# Fitting a minibinder to signal peptidase I

How does a small protein grip a surface that mixes greasy side chains, charges and exposed backbone? This site on Paenibacillus signal peptidase I poses that problem: burying nonpolar surface is favorable, but polar groups stripped of water need new partners. All structures and binding outcomes here come from computation, not measurement.

Target: MLDEARIANEWMERRGGIQLPSLGRSMYPFMVEGELSSFEKLNHEEARIGEVYLFVTGAGSLVCHRLHDIHGEGSLKRYIFKGDTNIVPDEPVRKEQILGRFTGTYKRKGWIPADHWKLSILTWITLNIPLWPKMVRRYLSLRRL

Starting binder, 87 residues: MSEEEKKEEKKYLKKLKKVFKKIAKYYKKGDLKKVAKEAKKAMKEAGMLKHQQTLFRFLVRQVGKNPDKAEEYATEFLEQSGIYVRI

This is the structural model for those sequences.
């Protein structure tokens, strides 16, 4: 795990970004398991609620989830992330744990940028429809995804 | 990492660099069929896992955009081939 975070950070510094394949279902259908997603280094920019970010957990794993809230000020600032299909948020994240901003994903038909209208609709739904995570999880259970 | 593992990794990197440079030459010739054939051969010979194949194909496409960086992309593949993001 430490090596994974180190490698990701090195490429962020070297090229300003990284492309990583995804594993898991917590961002379905925004991100689908096996798709290659692109991230740009987050320099001095403030993270924005509703956007999707690549961060390192306390255990050293690379995770990509949506920012839902920001608590505190200065060095006490904490970022509250949650997978789109999860009910419970992740452990709070510090600024230095955030490696990059999701910029898009490569789907079968090609590149889909983060601001693509389909992804924008999914973003609005996940932020505004409380039952959405449960509906998607039920769908995935029935389709064995 | 053991000395044997370091030796195997260095050998594999040399193979990857040759593959990416060969693909760059095919791109420069406009021979996209040979690009695809060489990429498929490389993935099969290496026994790449699905997420590794996904990254490999992406980096092969980047060679088409910048053939002179073929060796850099080979190094990037080796270094990143074991990592993924959890969603």
């Amino acid at each position: 795990m430490l090596d994974e975070a180190r490698i990701a950070n090195e490429w962020m510094e070297r090229r300003g970004g990284i492309q990583l394949p995804s594993l898991g279902r917590s961002m379905y259908p925004f991100m689908v398991e096996g798709e290659l997603s692109s991230f740009e280094k987050l320099n001095h920019e403030e993270a924005r609620i509703g956007e999707v970010y690549l961060f390192v957990t306390g255990a050293g794993s690379l995770v990509c989830h949506r920012l839902h809230d920001i608590h505190g000020e200065g060095s006490l600032k904490r970022y509250i992330f949650k997978g789109d299909t999860n009910i419970v948020p992740d452990e709070p994240v510090r600024k230095e744990q955030i490696l990059g901003r999701f910029t898009g994903t490569y789907k079968r038909k090609g590149w889909i940028p983060a601001d693509h209208w389909k992804l924008s609709i999914l973003t609005w739904i996940t932020l505004n429809i409380p039952l959405w995570p449960k509906m998607v999880r039920r769908y995935l259970s029935l389709r064995r995804l | 990492m053991s000395e044997e593992e370091k030796k195997e990794e260095k050998k594999y990197l040399k193979k990857l660099k040759k593959v990416f440079k060969k693909i760059a030459k095919y791109y420069k010739k406009g021979d996209l069929k040979k690009v695809a054939k060489e990429a498929k051969k490389a993935m099969k010979e290496a026994g790449m896992l699905k997420h590794q194949q996904t990254l490999f194909r992406f980096l092969v496409r980047q060679v088409g955009k910048n053939p002179d960086k073929a060796e850099e992309y080979a190094t990037e593949f080796l270094e990143q081939s074991g990592i993924y993001v959890r969603i």

Each mutant is made from, and compared with, the best design so far, called the reference. Residues belong to the binder unless identified as the target's.

## The fourth helix and its neighbors

Q: What does E76D/I83L do?

A: Glu76 lies against target Trp11 and forms a salt bridge with target Arg15, while loop residue Ile83 touches target Glu4, Ile7 and Leu20. The mutant ranks better and becomes the reference. Asp76 keeps both partners, and Leu83 adds target Ala8. A closer fit to the target helix may be responsible, though neither replacement is tested alone.

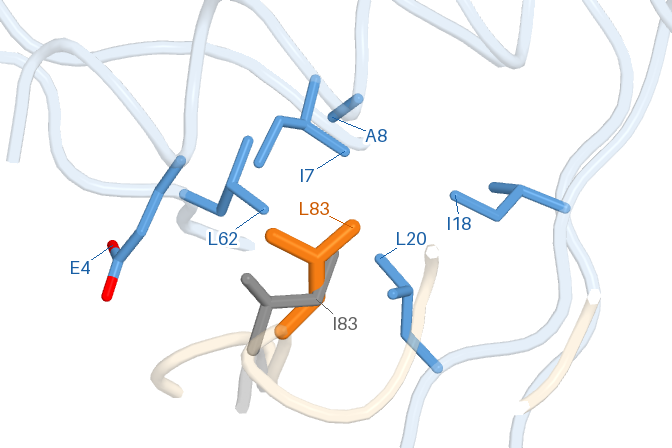
I83L near target Glu4, Ile7, Ala8 and Leu20, with the old side chain gray, the new one orange and target residues blue. Throughout, dashed lines are the polar contacts of just the one model drawn; a bond that most other predictions lack is treated as absent in the text.

Q: How does E79F fare?

A: Glu79 rests on target Trp11 and pairs with target Arg14. Predicted affinity falls. Phe79 touches target Ile7 and Trp11, but the added nonpolar contact apparently cannot repay the lost salt bridge.

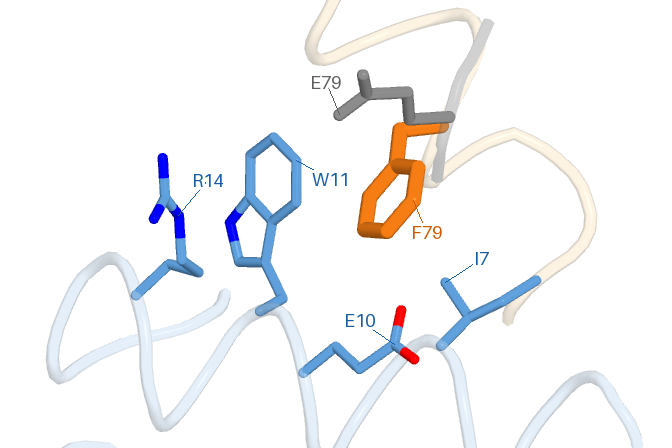
E79F beside target Ile7, Trp11 and Arg14.

Q: What follows from F58V/E72K?

A: Phe58, in the third helix, meets target Gln19, Leu36 and Tyr106, while Glu72 only grazes target Arg15. The mutant scores far below the reference, and no reliable pose emerges. Valine may be too small for the ring's patch, or lysine may repel the arginine.

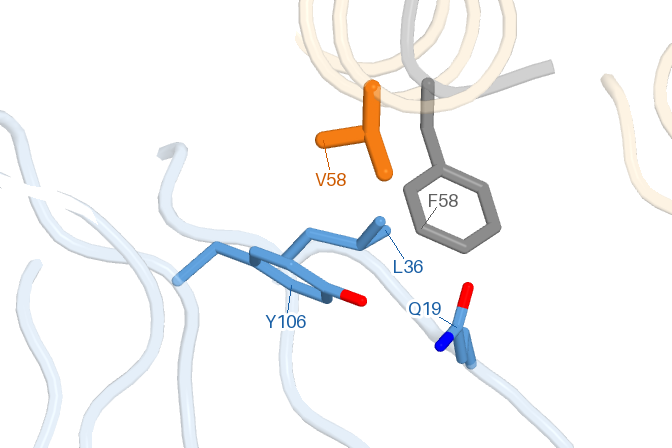
F58V with target Gln19, Leu36 and Tyr106.

## The loop and terminal strand

Q: What is the effect of L83V/R86L?

A: Leu83 touches target Glu4, Ile7, Ala8 and Leu20. Arg86, on the strand, makes a salt bridge to target Glu4 and a hydrogen bond to target Ser61. This pair ranks worse. Val83 no longer reaches target Ala8, and Leu86 keeps its backbone bonds but trades its polar side-chain contacts for target Leu23. Either loss could matter.

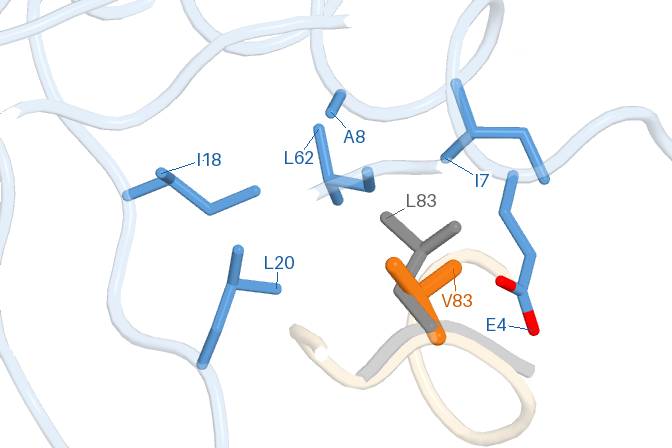
L83V among target Glu4, Ile7, Ala8 and Leu20.

Q: And Y84R/V85Q?

A: Tyr84 covers target Pro21 and Leu23, and Val85 sits among target Leu20, Leu54, Val63 and their neighbors. The combination is predicted to be severely damaging, leaving the binder's placement uncertain. Polar side chains probably suit these greasy surfaces poorly.

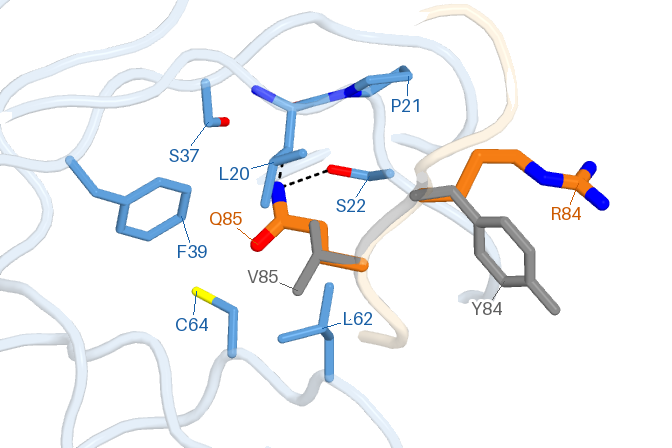
Y84R/V85Q near target Leu20, Pro21, Phe39 and Cys64.

Q: How does L83K/V85I compare?

A: Leu83 lies against the target helix, and both it and Val85 touch target Leu20. The mutant ranks far worse, with no dependable pose. A charge in leucine's largely nonpolar niche is a plausible cause, but the bulkier Ile85 may contribute.

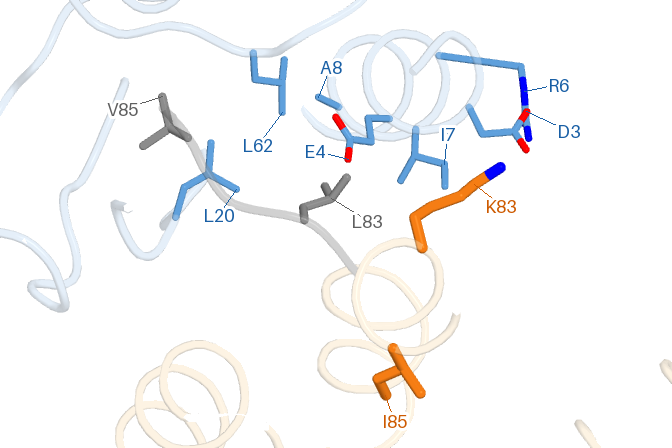
L83K/V85I laid onto the reference's pose, near target Glu4, Ile7, Ala8 and Leu20.

Q: What happens with L55G/R86E?

A: Leu55 just brushes target Gln19, while Arg86 engages target Glu4 and Ser61. Predicted affinity falls sharply. Gly55 has no stable contact, and Glu86 retains only backbone bonds to target Leu62 and Cys64. The reversed charge may repel target Glu4, and glycine may loosen the third helix.

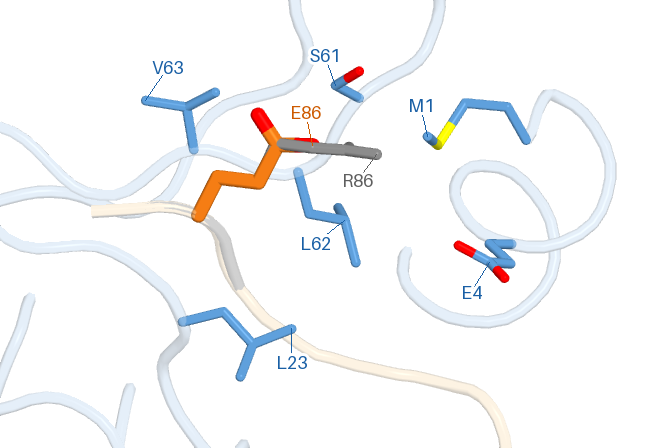
R86E with target Glu4, Ser61 and Leu62.

## The helices and strand side by side

Q: What does E79S change?

A: Glu79 contacts target Trp11 and bridges to target Arg14. The mutant scores below the reference. Ser79 merely skims target Ile7 and Trp11. Since a large and a small neutral residue both lose ground here, the charge probably matters.

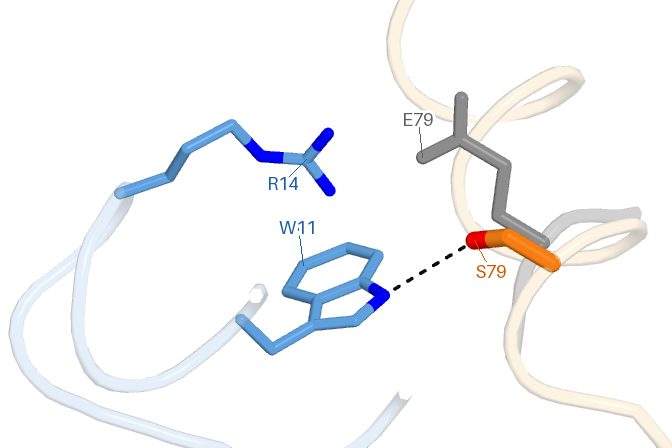
E79S beside target Trp11 and Arg14.

Q: What about T54V/E79S?

A: Thr54 touches target Pro21 and Leu36 and hydrogen-bonds to the backbone of target Gly34, while Glu79 pairs with target Arg14. The result ranks worse. Val54 preserves the packing without the hydrogen bond, and Ser79 lacks the salt bridge. Because E79S is unfavorable alone, valine's share is unclear.

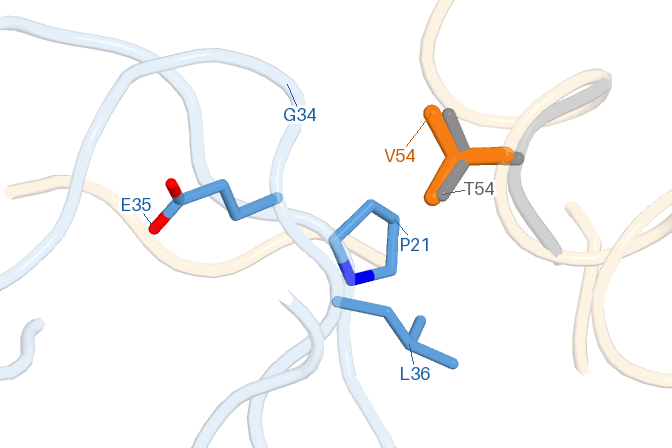
T54V near target Pro21, Gly34 and Leu36.

Q: Where does R86S/I87E rank?

A: Arg86 reaches target Glu4 and Ser61, and Ile87 nestles against target Ser22, Gly24, Met27 and Met31. The mutant scores far below the reference. Ser86 bonds only to target Leu62, Glu87 touches only target Gly24, and several backbone bonds disappear. Losing the salt bridge and bringing a charge toward the methionines may together unseat the strand.

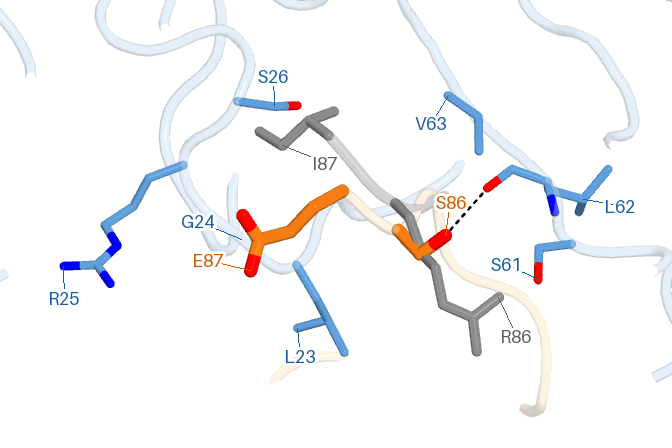
R86S/I87E with target Gly24, Ser26, Ser61 and Leu62.

Q: What comes of T54M?

A: Thr54 fits against target Pro21 and Leu36, bonding to target Gly34. Modelled affinity falls steeply, and the binder cannot be placed with confidence. Methionine lacks the hydroxyl and may be too long for this space.

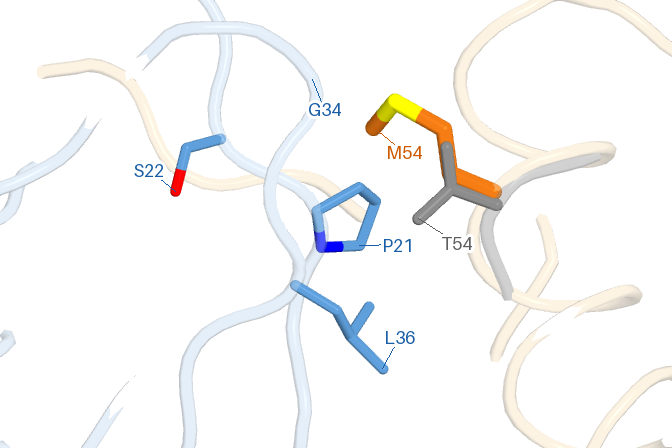
T54M near target Pro21, Gly34 and Leu36.

Q: How does E79M/V85I perform?

A: Glu79 pairs with target Arg14, and Val85 sits in the nonpolar cluster around target Leu20. The pair is predicted to be damaging. Met79 keeps target Trp11 but no salt bridge, while Ile85 gains target Phe39 and loses target Leu62 and Val63. The missing charge could suffice as an explanation, leaving isoleucine's effect unresolved.

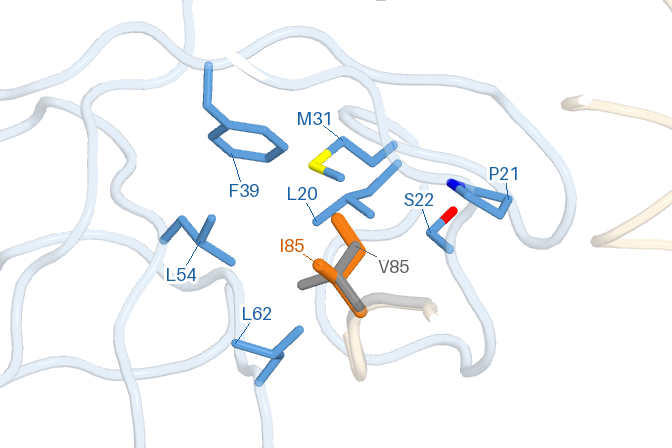
V85I among target Leu20, Phe39, Leu54 and Leu62.

Q: What results from L83Y/I87L?

A: Leu83 lies by target Ile7 and Ala8, and Ile87 by target Met27 and Met31. The mutant ranks far worse and yields no trustworthy pose. Tyrosine may crowd the target helix, or leucine's different branching may fit the strand's end poorly.

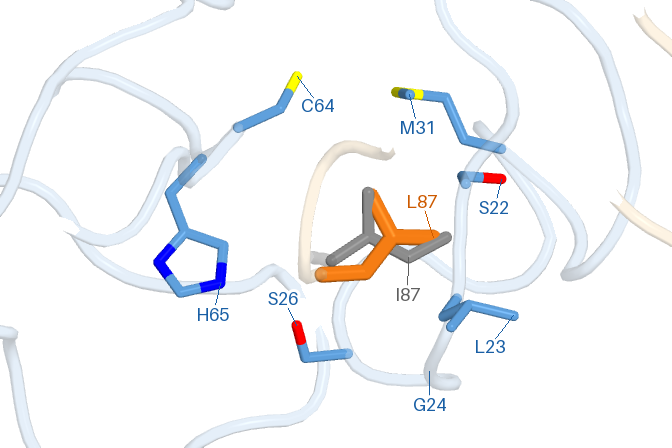
I87L near target Ser22, Gly24, Ser26 and Met31.

## Around the target strand from Ile18 to Leu23

Q: What does H51Y do?

A: His51, in the third helix, touches target Pro21. Predicted affinity rises, and this mutant becomes the reference. Tyr51 meets both target Pro21 and Leu23, and its ring may suit this nonpolar patch better than the smaller, more polar histidine.

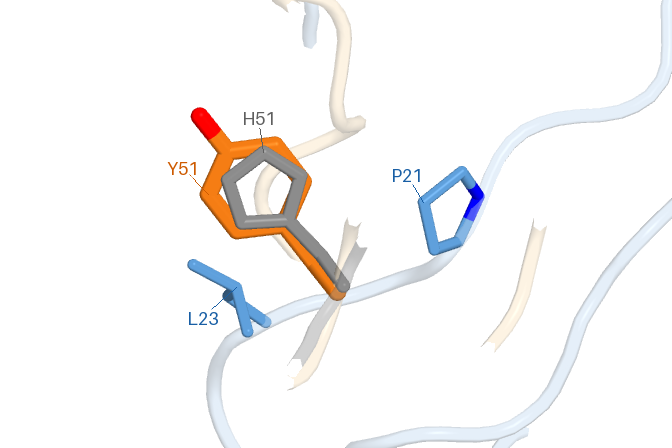
H51Y beside target Pro21 and Leu23.

Q: How does Y51W/I87M fare?

A: Tyr51 covers target Pro21 and Leu23, while Ile87 contacts target Met27, Met31 and nearby residues. The mutant scores below the reference. Trp51 keeps the same partners, and Met87 even adds target Glu33, so the contacts do not explain the decline.

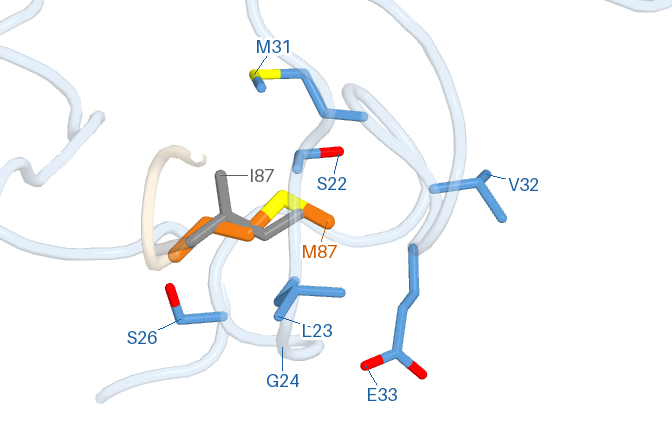
I87M with target Ser26, Met31, Val32 and Glu33.

Q: And K6E/Y51H?

A: Lys6, in the first helix, has no lasting target contact, while Tyr51 lies on target Pro21 and Leu23. This mutant ranks worse. Glu6 makes no stable contact either, and His51 here touches both of tyrosine's partners. The result fits a preference for tyrosine, but suggests that simply reaching target Leu23 is not the reason.

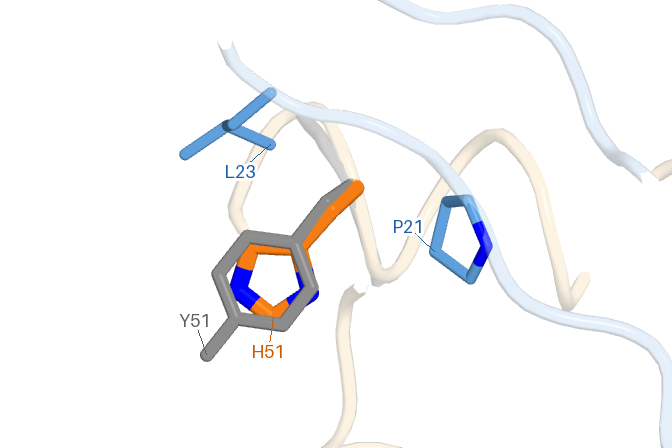
Y51H beside target Pro21 and Leu23.

Q: What is the effect of L59A/Q80L?

A: Leu59 has no consistent target contact. Gln80 touches target Trp11 and Ile18 and hydrogen-bonds to the backbone of target Gln19. The pair is predicted to be advantageous and is carried forward. Leu80 keeps the packing without the hydrogen bond, and Ala59 remains out of contact. Leucine may better match its greasy partners, although the two replacements cannot be separated.

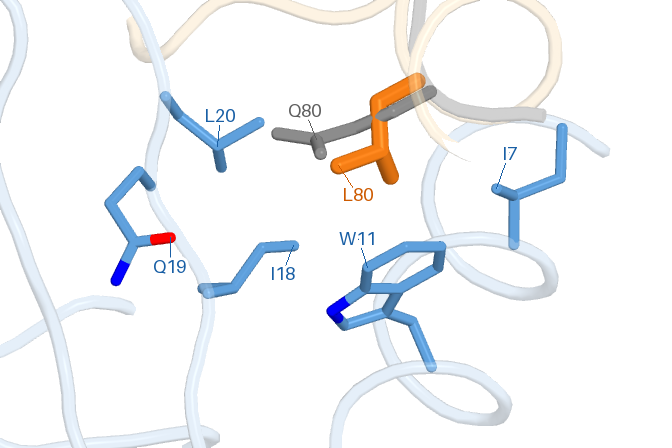
Q80L near target Trp11, Ile18 and Gln19.

## The whole interface

The best design carries H51Y/L59A/E76D/Q80L/I83L. It ranks far better than the start, and its interface is predicted with confidence.

Final binder: MSEEEKKEEKKYLKKLKKVFKKIAKYYKKGDLKKVAKEAKKAMKEAGMLKYQQTLFRFAVRQVGKNPDKAEEYATDFLELSGLYVRI

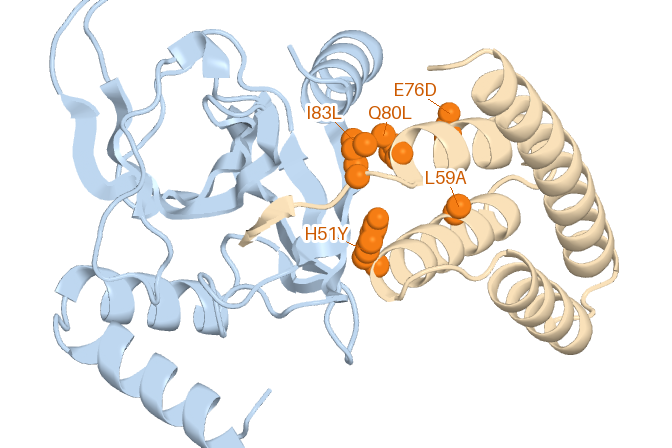
The final complex, with the target pale blue, the binder pale orange and side chains that differ from the start as orange spheres.

The predictions favor a terminal strand that pairs with the target's backbone, with Val85 and Ile87 filling nonpolar sites and Arg86 near target Ser61 and Glu4, although its salt bridge is absent from the final model. Leucines at 80 and 83 suit the greasy surface beside the target helix. Aromatic Tyr51 and Tyr84 cover target Pro21 and Leu23, while Phe58 and the small, hydrogen-bonding Thr54 meet target Leu36. Acidic residues at 76 and 79 complement target Arg15 and Arg14.

The predictions disfavor neutral replacements at 79 and a long side chain at 54. With less certainty, because the evidence comes from paired replacements, they also argue against shrinking Phe58, replacing Arg86, resizing Leu83, or putting charged or strongly polar side chains at 83, 84, 85 or 87.